Mutating a nanobody against VapC-2

The target was virulence associated protein C (VapC-2) from Archaeoglobi: MILDTSVIIRIFRDRNFFEVLKERIDDDVKITSVTAYELQRGAVYIMLKHGRDYEFKLIRDFLEEVEILSFTPKDSEISAMIWAKLREKGYELNDADIMISAVSIRENEKLVTLDRDFEYISRVSELDVDILEEEL

The starting nanobody, numbered sequentially along the chain, was: QVQLQESGGGLVQPGGSLRLSCAASGFTISSGALSWVRQAPGEGREWVSSIVWFGDKAYYADSVKGRFTIARDNVKNTLYLLMDSLKSDDTAVYYCARQVDFAEFDSWGQGTQVTVSS

Predicted structure:
Amino acid sequence: MILDTSVIIRIFRDRNFFEVLKERIDDDVKITSVTAYELQRGAVYIMLKHGRDYEFKLIRDFLEEVEILSFTPKDSEISAMIWAKLREKGYELNDADIMISAVSIRENEKLVTLDRDFEYISRVSELDVDILEEEL
Amino acid sequence: QVQLQESGGGLVQPGGSLRLSCAASGFTISSGALSWVRQAPGEGREWVSSIVWFGDKAYYADSVKGRFTIARDNVKNTLYLLMDSLKSDDTAVYYCARQVDFAEFDSWGQGTQVTVSS
């Protein structure tokens, strides 16, 4: 089971959300290297802009403890197919969401997210996604 | 409604100690990420310390590391900042803040004044 960036951010700010979420997920929790980049990008930006490095340290500690699935050349091909199908239908979605979805499809893993944009991706791909409500 | 109220500030001599408190209501402090941020006169806000529920970890700015300790009392729903070996450079208004998103704070207390002066 893969958690996307939106779920990870929510877990960090809300222990009650995490305790409820544990009833819906198994012990085999993974993230993608794309999510790792998104988390690190946000933390590095805050550190450089504001001189505050705790988010950077928190993310570094988290990434040492979680299983991280790499984005591969195969995932690039899957991503490009999804992107082209979405563009054909007039949708422009975040590249990161498409790339995360591609890893989930290749790994045959369910993606868990708070971001409804993954619904559009699931309509044009084999993505198995669980889109959580903000209030569990 | 989320509310944060700081207290425990005052005048202290260099080398002295203070304990700041931040009483929280409208959410449970054990379930989130909380920070102390300070603002000296005529300067921007400077992050001091954070405590997060995940891994039960505390983080400190280099300027206060080894002198300040952040803690929480889940029964009283109260965040603390234990300040030791205070210096004149520690003079500021100290704010307690809650983090909503990874990079942003959504709720701030009104602050408590700490003055380190001989």

All structures and outcomes were computed rather than measured, with each mutation's effect inferred from how a structure prediction model rated the interface.

The first mutant changed S to N at position 31 and G to Y at position 32, in CDR1. S31 lay against target R15, their backbones hydrogen bonded, while G32 grazed target R13. Predicted affinity was about the same, so the starting design remained the template. N31 added a hydrogen bond to target N16, to no evident benefit.

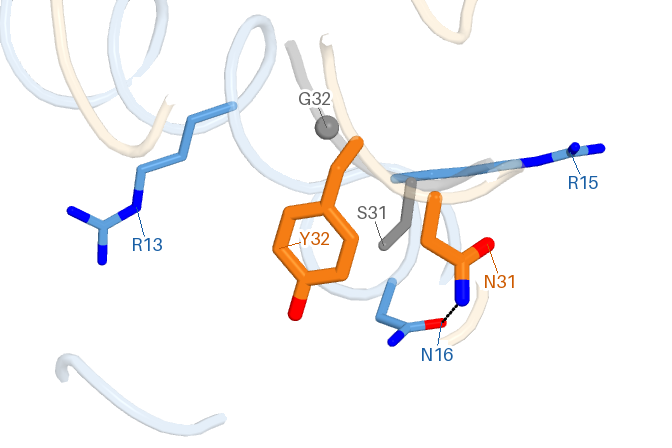
S to N at position 31 and G to Y at position 32, with old side chains gray, new ones orange and target R13, R15 and N16 blue. Each close-up shows one of several predicted models, with close polar atoms joined by dashes; some don't hold up in repeat predictions, and the text doesn't count them.

Next came S to G at position 50 and K to Q at position 57, in CDR2. S50 rested on target Y54, and binder K57 formed a salt bridge with target D61. Predicted affinity decreased. The model could not place this mutant reliably, so lost packing and lost charge pairing are only possible explanations.

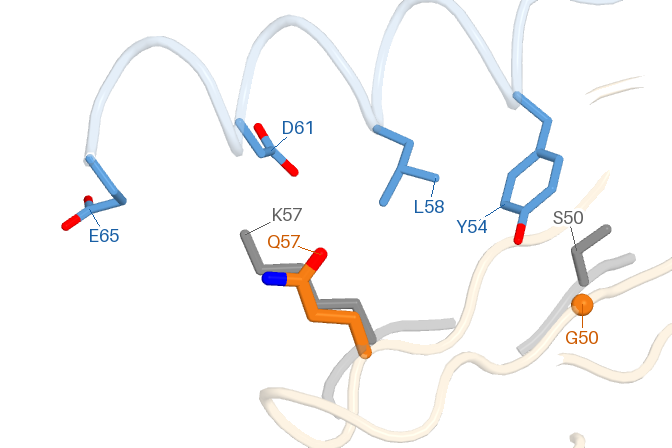
S to G at position 50 and K to Q at position 57, near target Y54 and D61.

G to Y at position 32, beside target R13, was then tried alone. The model found binding about as likely as before. The ring only brushed target R13 and D14, apparently too lightly to matter.

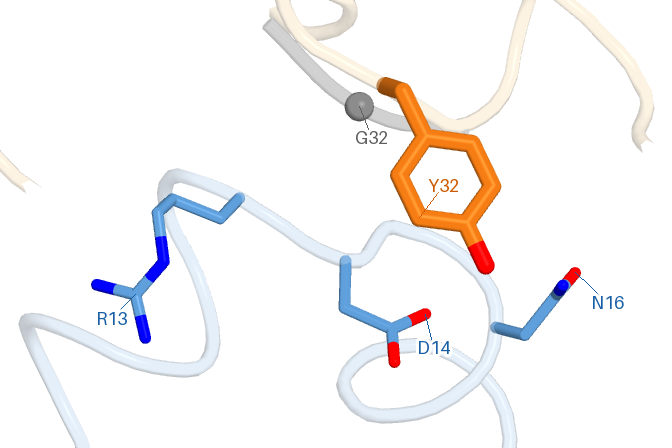
G to Y at position 32, near target R13, D14 and N16.

In CDR3, Q to M at position 99 replaced a residue that hydrogen bonded to target Y54. This mutant was less likely to bind, by the model, and had no dependable pose. Methionine lacks glutamine's amide, which suggests that the site prefers a polar group.

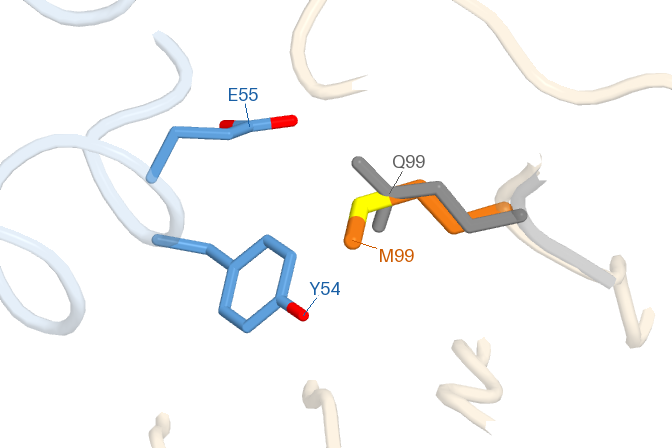
Q to M at position 99, near target Y54 and E55.

Another mutant combined G to Y at position 32, D to G at position 101 and A to G at position 103. G32 and D101 skimmed target R13, and A103 skimmed target I46 and R52. Predicted affinity increased, and this became the template. Y32 now leaned on target D14, G101 had no consistent partner, and the G103 backbone hydrogen bonded to target E55. Glycine's flexibility may have let CDR3 settle against that helix, though neither glycine was tested alone.

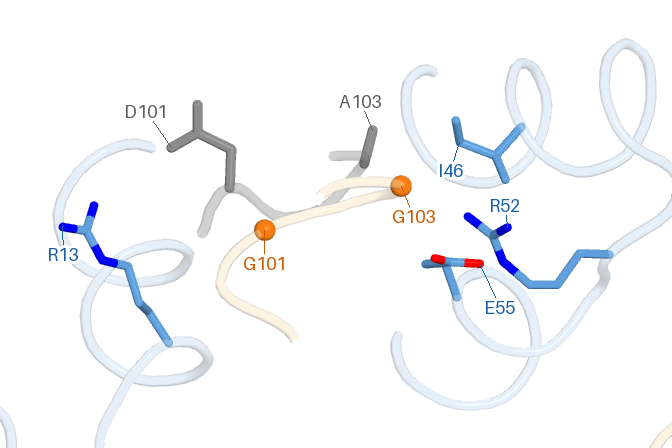
D to G at position 101 and A to G at position 103, near target R13, I46, R52 and E55.

On this template, S to T at position 31 was paired with Y to G at position 32. S31 had its backbone bond to target R15, and Y32 touched target D14. The result was a decrease in predicted affinity. T31 kept the bond and touched target R15 and N16, but the D14 contact vanished, as did the bond from G103 to target E55. Either tyrosine mattered in this background or threonine fitted poorly, or perhaps both.

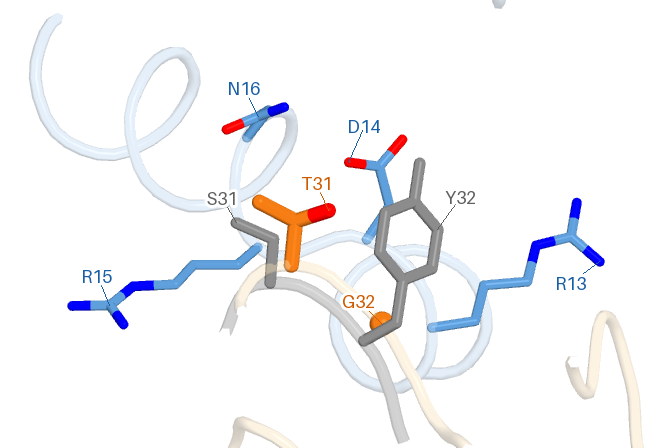
S to T at position 31 and Y to G at position 32, near target D14, R15 and N16.

S to T at position 31 was also tried with G to A at position 103. The old residues made backbone hydrogen bonds to target R15 and E55, respectively. The model judged binding less likely. Both bonds disappeared, leaving T31 against target N16 and A103 against target I46, while Y32 left target D14. The new packing apparently did not make up for these losses.

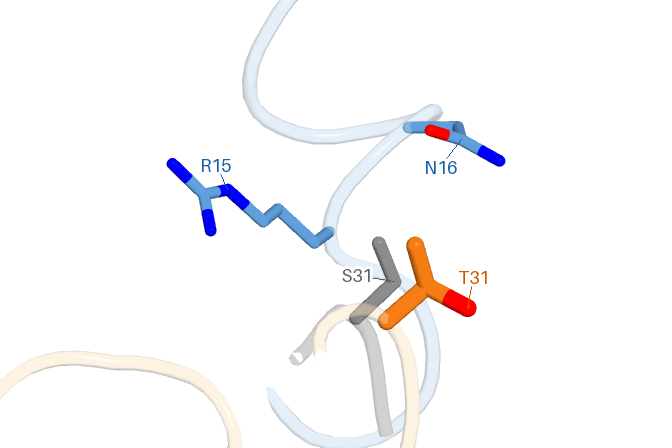
S to T at position 31, near target R15 and N16.

Next were S to R at position 50 and Y to W at position 59. Both old residues touched target Y54, and Y59 also met target K57 and L58 and hydrogen bonded to target D61. Predicted affinity decreased sharply, and no reliable pose emerged. The larger side chains may have crowded target Y54.

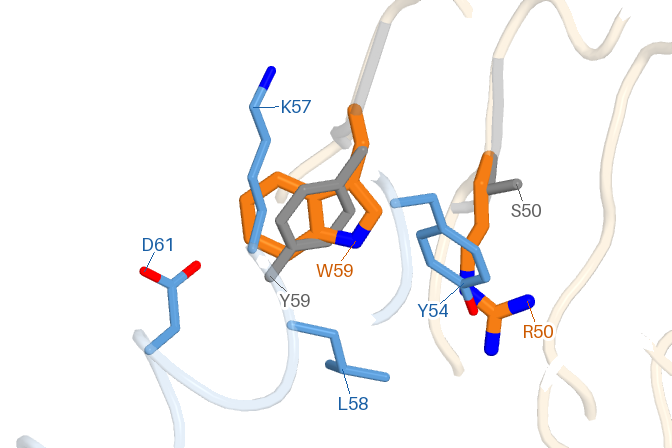
S to R at position 50 and Y to W at position 59, laid onto the template's pose near target Y54, K57, L58 and D61.

Three mutations followed together: S to K at position 31, F to P at position 54 and F to Y at position 102. S31 bonded to target R15, F54 touched target F12 and L58, and F102 sat among target F12, G42, A43, E55 and I59. By the model, binding was far less likely, and the pose was uncertain. Proline could have distorted CDR2, a hydroxyl could have been unwelcome in the mostly nonpolar pocket, or target R15 could have repelled the lysine.

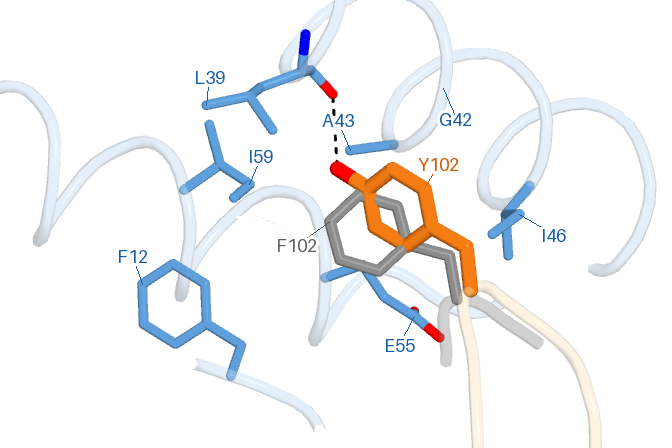
F to Y at position 102, near target F12, G42, A43, E55 and I59.

Another mutant carried Y to D at position 59, V to I at position 100 and G to L at position 103. Y59 lay along target Y54, K57, L58 and D61, V100 touched target R13, and G103 bonded to target E55. There was a large decrease in predicted affinity. Without a trustworthy pose the cause is unclear, but an acid near target D61 and bulk at position 103 are both plausible.

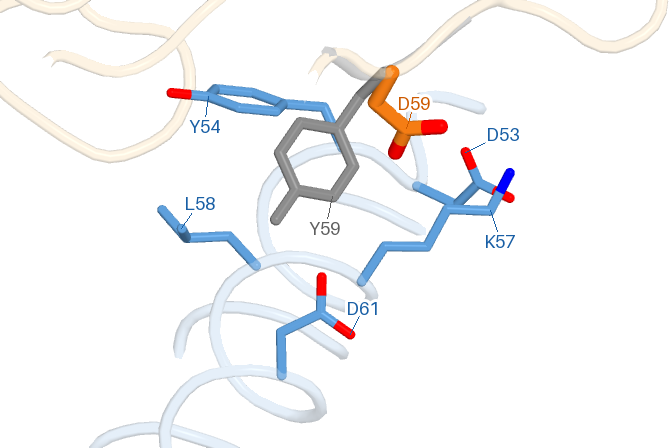
Y to D at position 59, laid onto the template's pose near target Y54, K57, L58 and D61.

S to N at position 31 then came with Q to D at position 99. S31 bonded to the backbone of target R15, and Q99 hydrogen bonded to target Y54 and E55. Predicted affinity increased greatly, making this the new template. N31 added a hydrogen bond to target N16, and D99 formed a salt bridge with target R52, despite lying near the like charge of target E55. F102 also gained contact with target I9 and a backbone bond to target E55. The salt bridge is a tempting explanation, since N31 had shown no benefit earlier, but D99 was never tested alone.

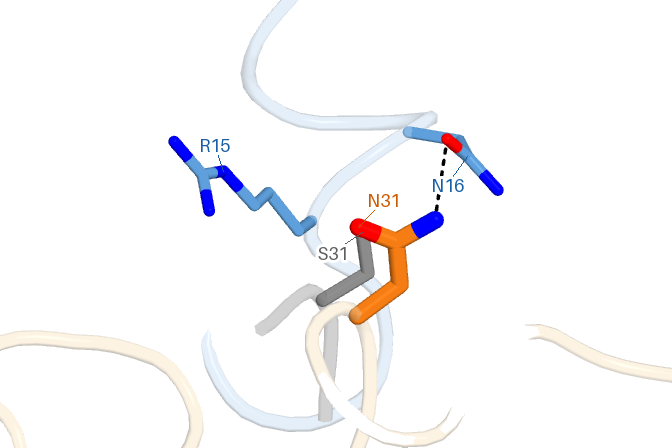
S to N at position 31, near target R15 and N16.

F to Q at position 105 altered a CDR3 residue that only grazed target R52. The model rated this mutant far less likely to bind. Glutamine grazed the same residue, so the contacts do not explain the result. The ring may have supported the shape of CDR3 from within the nanobody.

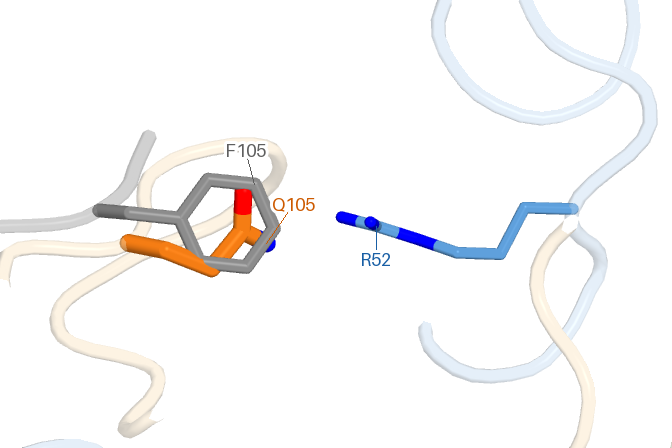
F to Q at position 105, near target R52.

V to L at position 100 changed a side chain resting on target R13. Predicted affinity increased, and the mutation joined the template. L100 kept that packing and added a backbone hydrogen bond to the same arginine, although D99 lost its bond to target Y54. Leucine branches farther from the backbone than valine, which may have eased the approach.

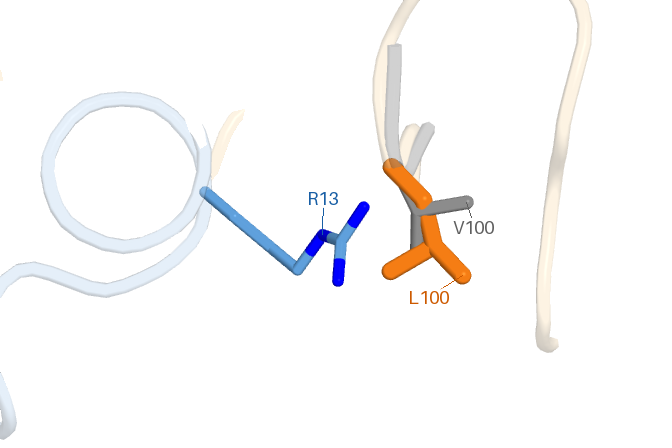
V to L at position 100, near target R13.

Y to R at position 32 replaced the ring lying on target D14. Predicted affinity was essentially unchanged, and the template kept tyrosine. R32 retained the contact and hydrogen bonded to the backbone of target R13, so either side chain seemed to serve.

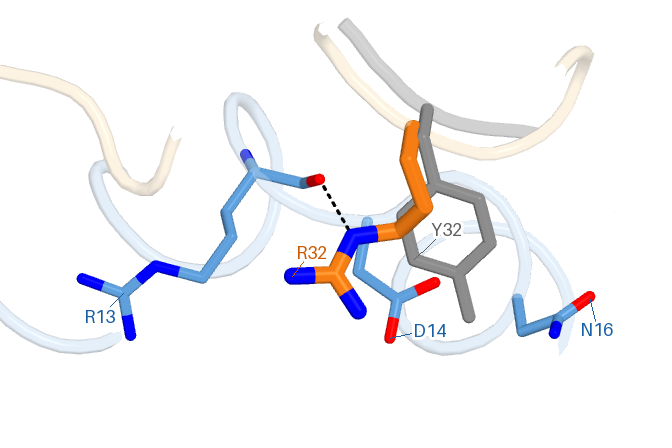
Y to R at position 32, near target R13, D14 and N16.

F to W at position 54 enlarged a CDR2 residue touching target F12 and L58. Binding was about equally likely by the model, so phenylalanine stayed. W54 also reached target I11 and F18, but neighboring W53 lost contact with target D14, perhaps offsetting the gain.

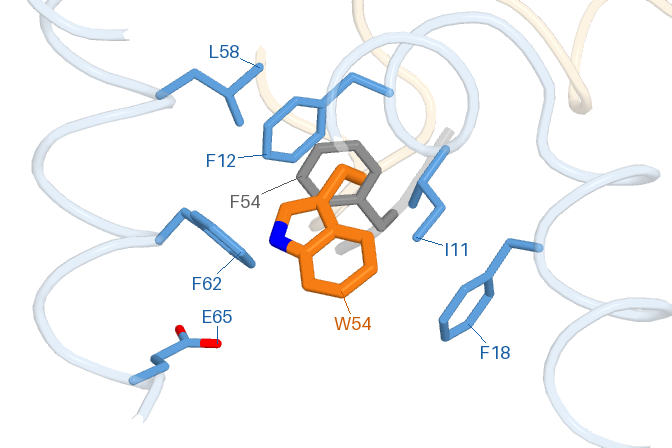
F to W at position 54, near target I11, F12, F18 and L58.

K to N at position 57 was combined with L to W at position 100 and F to H at position 102. Binder K57 paired with target D61, L100 held target R13, and F102 nestled among target I9, G42, A43 and E55. Predicted affinity decreased steeply. W100 preserved leucine's contacts, but N57 had no stable partner and H102 kept only target I9. Losing the salt bridge and putting a smaller, polar ring in the pocket may both have contributed.

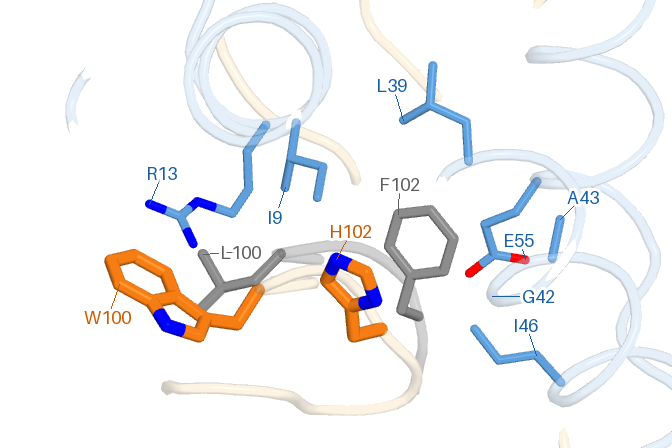
L to W at position 100 and F to H at position 102, near target I9, R13, G42, A43 and E55.

The best design overall was the template carrying N31, Y32, D99, L100, G101 and G103, with predicted affinity far above the start and a confidently modelled interface: QVQLQESGGGLVQPGGSLRLSCAASGFTISNYALSWVRQAPGEGREWVSSIVWFGDKAYYADSVKGRFTIARDNVKNTLYLLMDSLKSDDTAVYYCARDLGFGEFDSWGQGTQVTVSS

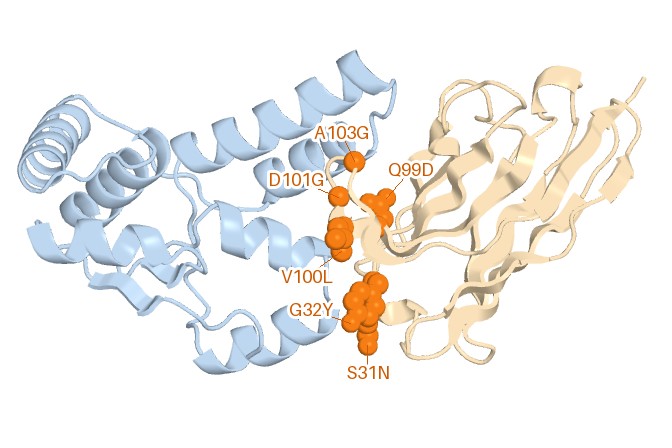
The final complex, with the target pale blue, the binder pale orange and side chains that differ from the start as orange spheres.

Against this target, the predictions favor a CDR3 with aspartate at 99 facing target R52, leucine at 100 against target R13, and phenylalanine at 102 in the pocket by target I9, G42 and A43, flanked by glycines. They also favor keeping F105, despite its slight contact. In CDR1, asparagine at 31 suits target R15 and N16, while position 32 accepts tyrosine or arginine against target D14.

The favored CDR2 has an aromatic residue at 54 by target F12 and L58, lysine at 57 opposite target D61, and a small serine at 50 with tyrosine at 59 around target Y54. Binder W47 and V52 also touched target Y54, and W53 bonded to the backbone of target I11 and F12, but these were never varied. The clearest things to avoid are methionine at 99 and glutamine at 105. With less certainty, because the mutations came in groups, the predictions also disfavor threonine at 31, proline at 54, bulk at 50 or 103, a neutral residue at 57, replacing Y59, and more polar rings at 102.